Side-chain replacements in a minibinder against citrate lyase acyl carrier protein

The target was the acyl carrier protein of bacterial citrate lyase. Its binding site combined a helical surface with neighboring strand and loop residues. All structures and binding effects described here were computed, not measured, and may be mistaken.

Target sequence: MVLKTVGVAGTLESSDAMITVEPANQGGIVIDISSSVKRQFGRQIEETVLNTIKELGVENANVKVVDKGALNYALIARTKAAVYRAAESNDYKF

Starting binder, 65 residues: SRKEELEKILKEFEEEEMKKMEELEELKKKGYNPKIIVDMQARLLDIYSKFKSKIEKLIEEEDKQ

Computed backbone of the complex, before any changes:
Amino acid sequence: MVLKTVGVAGTLESSDAMITVEPANQGGIVIDISSSVKRQFGRQIEETVLNTIKELGVENANVKVVDKGALNYALIARTKAAVYRAAESNDYKF
Amino acid sequence: SRKEELEKILKEFEEEEMKKMEELEELKKKGYNPKIIVDMQARLLDIYSKFKSKIEKLIEEEDKQ
């Protein structure tokens, strides 16, 4: 998947997360996490976001996560939405 | 207590959110466009996040009493 622009998904509400995905030419997937539970769960948040982005076929991206205690399924869904928005996907087929 | 009642309502919202997310995920197996399903899931989360946040604020208010 080719990223073309900045994609953003999520909210700053409690129990949610805001994910920003930016294109990058090199350097792999770089994730910057701001979380109220970073010391306890920062590695898990990073792994979840990283694995989700890799599964969508992205090799290089700059990613910012502002986490307010999102559950894992929400974190995954927000990450996917941000990636698709960064790709400017117009492949909506019915 | 009122706090316990609010916590039960919050848990019910989270359970319903998870069910709706799973229902949308199952549509991918039926051949629906994954990108559209992800967008629908994101929109669902937007709605639930707003209401869960309101319930959490009410729970916080109970702790101050």

In the starting model, the binder's first helix rested against target Y73. Its second helix ran from target Y84 and S89, past A81 and R78, to the polar stretch from E13 to D16. Each variant was made from the running best and compared with it.

The first variant was E17->D/M18->E/E22->D/E56->N. In the binder's first helix, E17 and M18 had touched target Y73, E17 with a hydrogen bond, while E22 had no stable contact. In the second, E56 had hydrogen-bonded to target S14 and S15. This sequence was predicted to bind more tightly and became the running best. The new residues preserved those contacts, and binder K52 gained hydrogen bonds to target Y73 and the S15 backbone. Removing negative charge near target E13 and D16 may have helped, although no replacement was isolated.

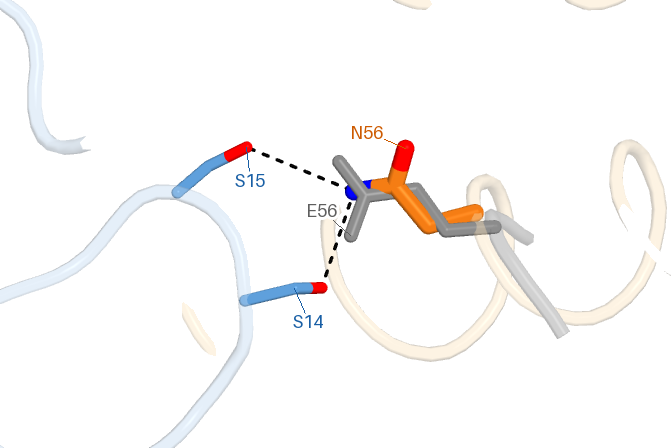
E56->N beside target S14 and S15, with the old side chain gray, the new one orange and target residues blue. These views use one predicted model apiece and draw its polar contacts as dashes; the discussion ignores those that don't recur across predictions.

E18->F/D46->W placed aromatic rings where binder E18 had touched target Y73 and D46, in the second helix, had formed a salt bridge with target R78. Predicted binding was sharply down against the running best. The variant could not be placed reliably on the target. Losing the charge pair was a plausible cause, since tryptophan offers arginine no negative charge.

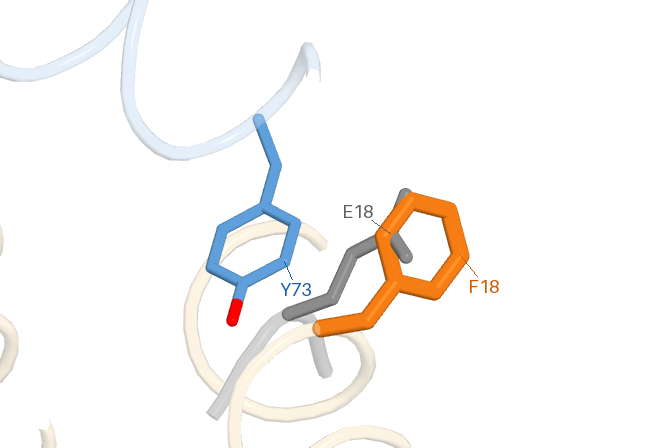
E18->F beside target Y73.

In E25->Q/P34->K/K35->G/S49->F, binder E25 had formed a salt bridge with target K80, P34 had grazed Y84, K35 had lain against Y84 and S89, and S49 had hydrogen-bonded to T11 and D16. The modeled interface was plausibly far less stable. No dependable arrangement emerged, but lost charge pairing, a helix loosened by glycine, or a bulky ring at position 49 could each have contributed.

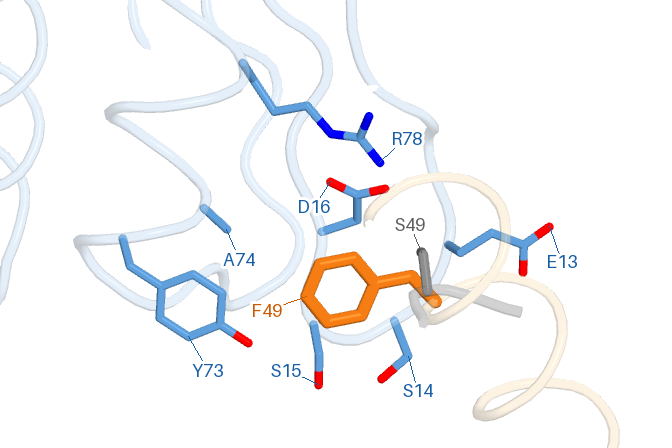
S49->F with target E13 to D16, Y73, A74 and R78.

D17->M/V38->W removed the binder's D17 hydrogen bond to target Y73 and enlarged V38, which had nestled against target K80, A81 and Y84 from the second helix. The computed complex seemed much more loosely bound. Its geometry was uncertain, although methionine cannot reproduce a carboxylate's hydrogen bonding and tryptophan may have been too large.

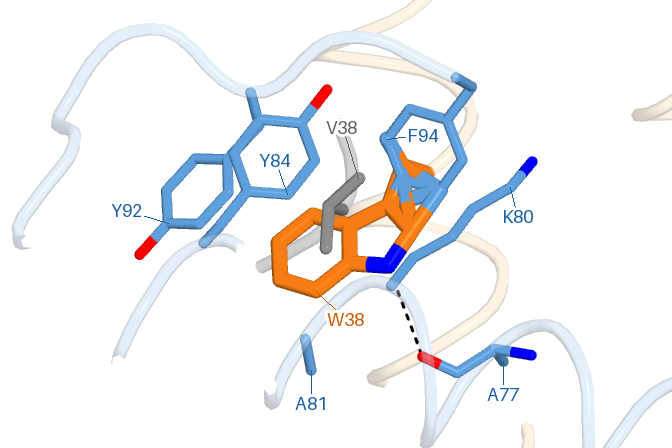
V38->W among target A77, K80, A81, Y84, Y92 and F94.

D17->F/P34->K changed the same binder aspartate beside target Y73, along with the proline that skimmed target Y84 at the start of the second helix. Modeling suggested that the pair greatly loosened binding. The new contacts could not be assigned. The lost hydrogen bond may have mattered, as may the loss of proline's rigidity at the helix entrance.

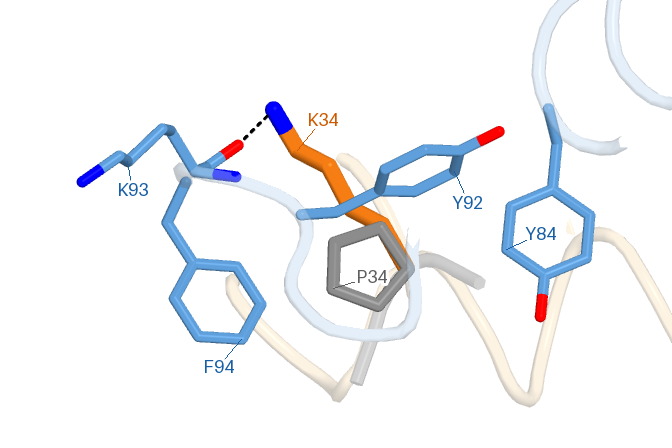
P34->K near target Y84, Y92, K93 and F94.

M21->V/D46->Y shortened a first-helix methionine that had rested on target Y73 and replaced the binder's acidic partner for target R78. This sequence was predicted to bind far more loosely, with no trustworthy placement. Valine has less reach than methionine and suits helices less well, while tyrosine cannot form the salt bridge, so either could have been responsible.

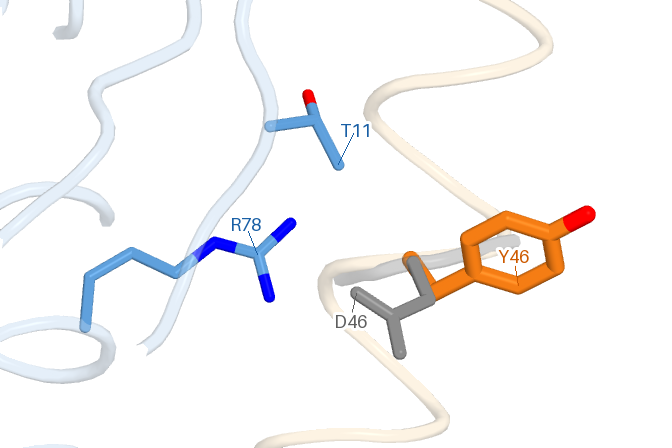
D46->Y near target T11 and R78, with the variant overlaid on the earlier design's pose.

E18->R/K52->E reversed two binder charges. E18 had contacted target Y73, and K52, in the second helix, had hydrogen-bonded to Y73 and the S15 backbone. Computed binding fell steeply relative to the running best, and the binding geometry was unresolved. Glutamate cannot donate hydrogen bonds as lysine does, and it may also have been repelled by target E13 and D16.

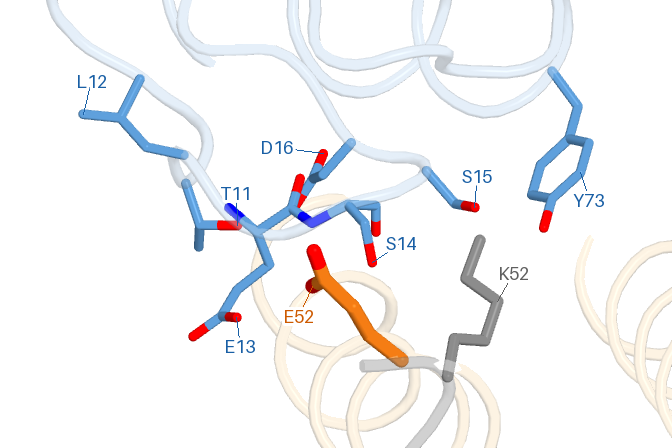
K52->E superimposed on the earlier design's pose, with target T11 to D16 and Y73.

D17->F/E18->K/V38->T/D46->E altered both binder helices. D17 and E18 had met target Y73, V38 had sat against K80, A81 and Y84, and D46 had paired with R78. The predicted interface was plausibly much less stable, and its contacts could not be read with confidence. Even the conservative replacements may have carried a cost, as threonine adds a hydroxyl to a largely nonpolar contact and glutamate shifts the charge outward, but their effects could not be separated from the others.

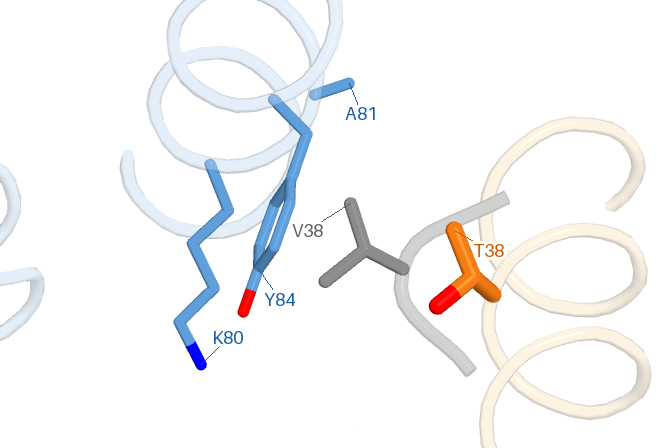
V38->T overlaid on the earlier design's pose, beside target K80, A81 and Y84.

E14->V/K52->F introduced hydrophobic residues where first-helix E14 had touched target L71 and binder K52 had bridged target S15 and Y73. The modeled complex seemed far more loosely bound and had no well-defined arrangement. Like glutamate, phenylalanine could not supply the lysine's hydrogen bonds, which offered one explanation.

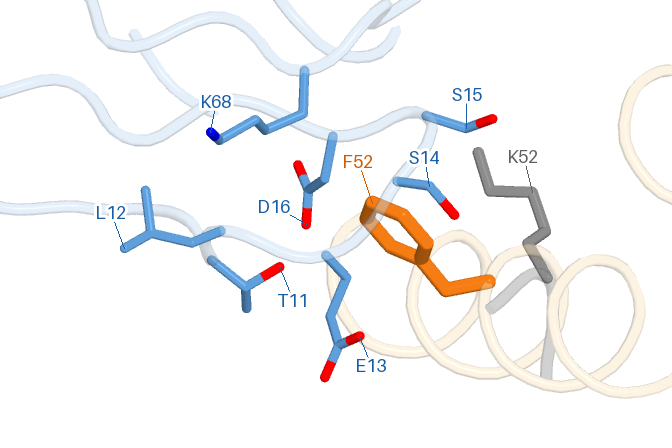
K52->F placed on the earlier design's pose, with target T11 to D16 and K68.

V38->W was then made alone, replacing the binder valine that had fitted against target K80, A81 and Y84. The modeled complex suggested much looser binding than the running best. Tryptophan retained only the Y84 contact, and the distant binder N56 lost its hydrogen bond to target S14. The large ring probably did not fit over A81 and displaced the helix. This replacement could by itself have accounted for the result with D17->M/V38->W.

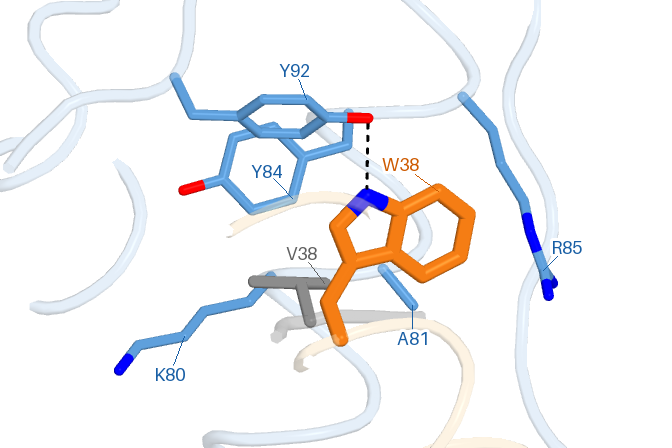
V38->W with target K80, A81, Y84, R85 and Y92.

In E18->R/K28->I/Q41->Y/D46->L, binder E18 had touched target Y73, K28 had been near the like-charged K80, Q41 had made no lasting contact, and D46 had paired with R78. The sequence was predicted to bind much more loosely and could not be positioned with certainty. Any relief of repulsion at position 28 was apparently outweighed. Every variant lacking D46 had fared poorly, though always with other replacements present.

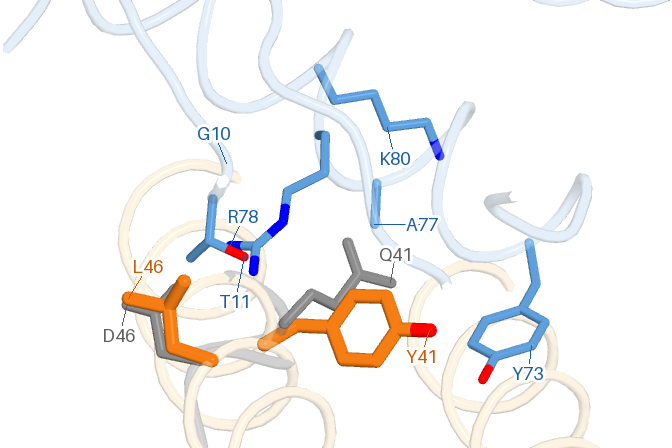
D46->L and Q41->Y overlaid on the earlier design's pose, with target G10, T11, Y73, A77, R78 and K80.

S49->A/S53->A removed two hydroxyls from the binder's second helix. S49 had hydrogen-bonded to target T11 and D16, and S53 to E13. Predicted binding was up, and the pair joined the running best. A49 only brushed target T11, E13, D16 and R78, A53 stayed against E13, and binder N56 lost its hydrogen bond to S14. The contacts did not explain the gain. Alanine favors helices and is cheaper to remove from water than serine, which may have outweighed the lost bonds.

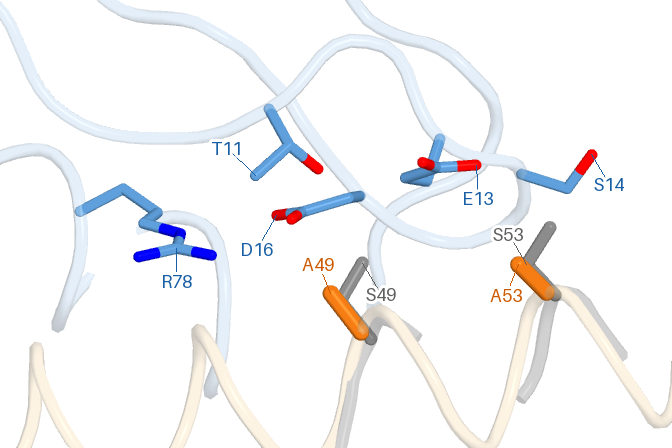
S49->A/S53->A facing target T11, E13, S14, D16 and R78.

D17->Y/L45->Q replaced the binder aspartate hydrogen-bonded to target Y73 and a second-helix leucine that had lain against Y73 and R78. The computed interface was plausibly far less stable, with no reliable bound structure. Glutamine may have brought unsatisfied polar groups into a nonpolar contact. Larger residues at position 17 had also repeatedly accompanied losses, although none was tested alone.

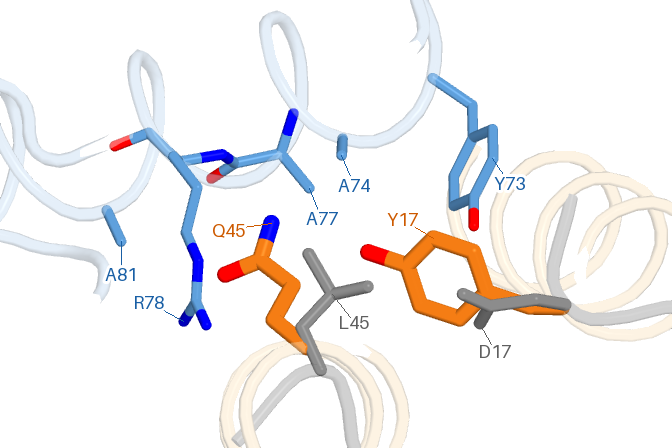
D17->Y/L45->Q superimposed on the earlier design's pose, with target Y73, A74, A77, R78 and A81.

E25->D shortened the acidic side chain in the binder's first helix that had formed a salt bridge with target K80. The modeled complex seemed more tightly bound, and the replacement was carried forward. D25 kept the negative charge but made only marginal contact with K80 in this model, so the contacts gave no clear reason. A shorter, less flexible side chain may have retained the attraction at a lower cost in mobility.

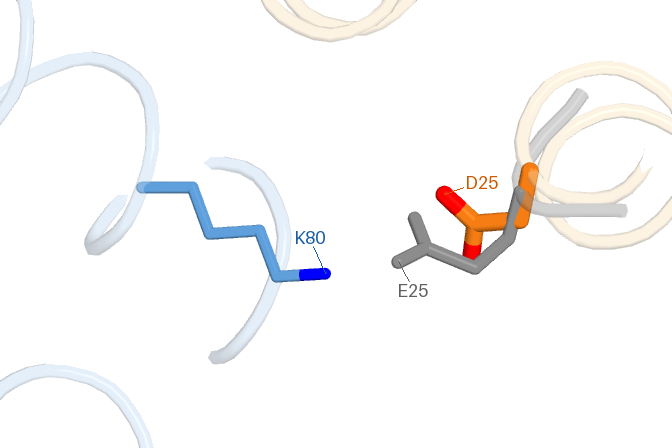
E25->D beside target K80.

D39->E/K52->H lengthened a second-helix aspartate with no persistent target contact and replaced the binder lysine linking target S15 and Y73. The model suggested that this loosened binding, and the running best was retained. E39 gained a salt bridge to target R85, and binder L45 gained contact with Y73, but H52 only grazed S14, S15 and Y73. Histidine probably lacked the reach to preserve the lysine's hydrogen bonds, and the added contacts apparently did not compensate.

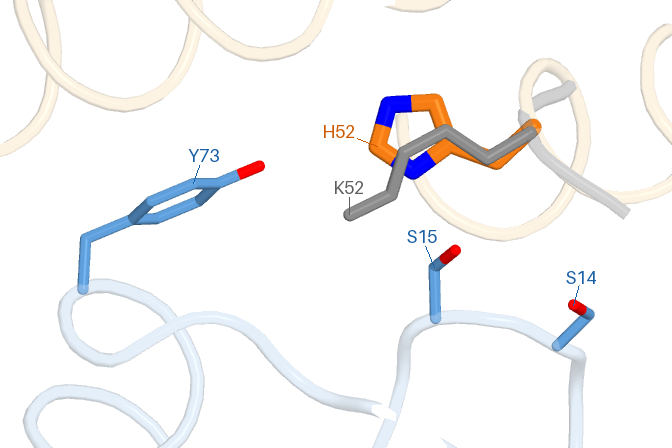
K52->H near target S14, S15 and Y73.

F13->L/E14->Q changed neighbors in the binder's first helix, where F13 had made no consistent target contact and E14 had touched target L71. The sequence was predicted to bind more tightly and became the running best. L13 remained out of contact, and Q14 still met L71. Elsewhere, binder N33 reached target Y92, while L45 gained contact with A74 and lost a backbone hydrogen bond to R78. A neutral amide may have suited the nonpolar L71 better, or L13 may have adjusted how the binder's helices packed.

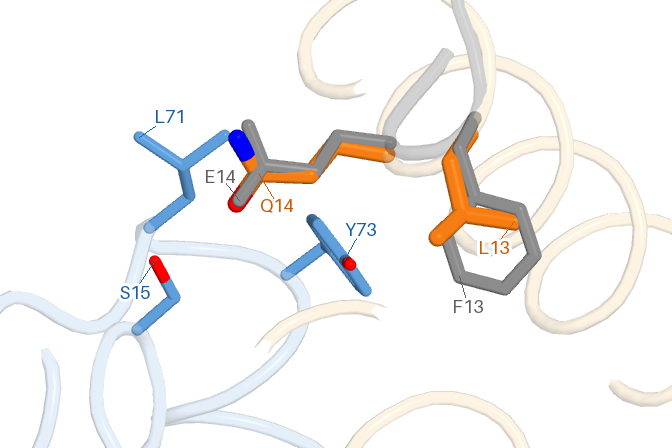
F13->L/E14->Q with target S15, L71 and Y73.

That variant was the best design overall and was predicted to bind far better than the start, through a confidently modeled interface. It carried F13->L/E14->Q/E17->D/M18->E/E22->D/E25->D/S49->A/S53->A/E56->N.

Final binder: SRKEELEKILKELQEEDEKKMDELDELKKKGYNPKIIVDMQARLLDIYAKFKAKINKLIEEEDKQ

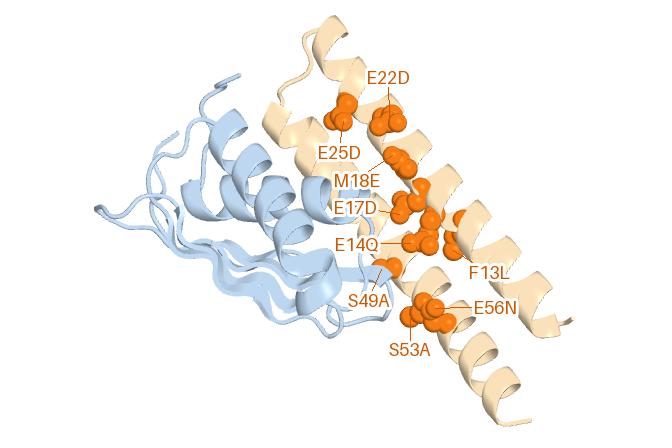
The whole final complex, with the target pale blue, the binder pale orange and side chains that differ from the start as orange spheres.

The predictions favored a binder that surrounded target Y73 with a hydrogen-bonding D17 and the side chains of E18 and M21, while a long donor, K52, linked that tyrosine to the target's S15 backbone. Short acids suited binder positions 25 and 46, which formed salt bridges with target K80 and R78 in the final model. A compact nonpolar V38 and the aliphatic L45 covered the target's helical surface, and binder N33, P34 and K35 met the edge formed by target Y84, S89, Y92 and F94. Alanines at binder positions 49 and 53 and neutral amides at 14 and 56 appeared in favored combinations.

The clearest thing to avoid was a bulky ring at position 38. Evidence from combined replacements also argued against losing D17, D46 or K52 and, more tentatively, against making position 45 polar or enlarging position 49. Overall, the predictions favored modest adjustments of size and charge around these anchors, and every variant that introduced a large aromatic residue was predicted to bind much more weakly.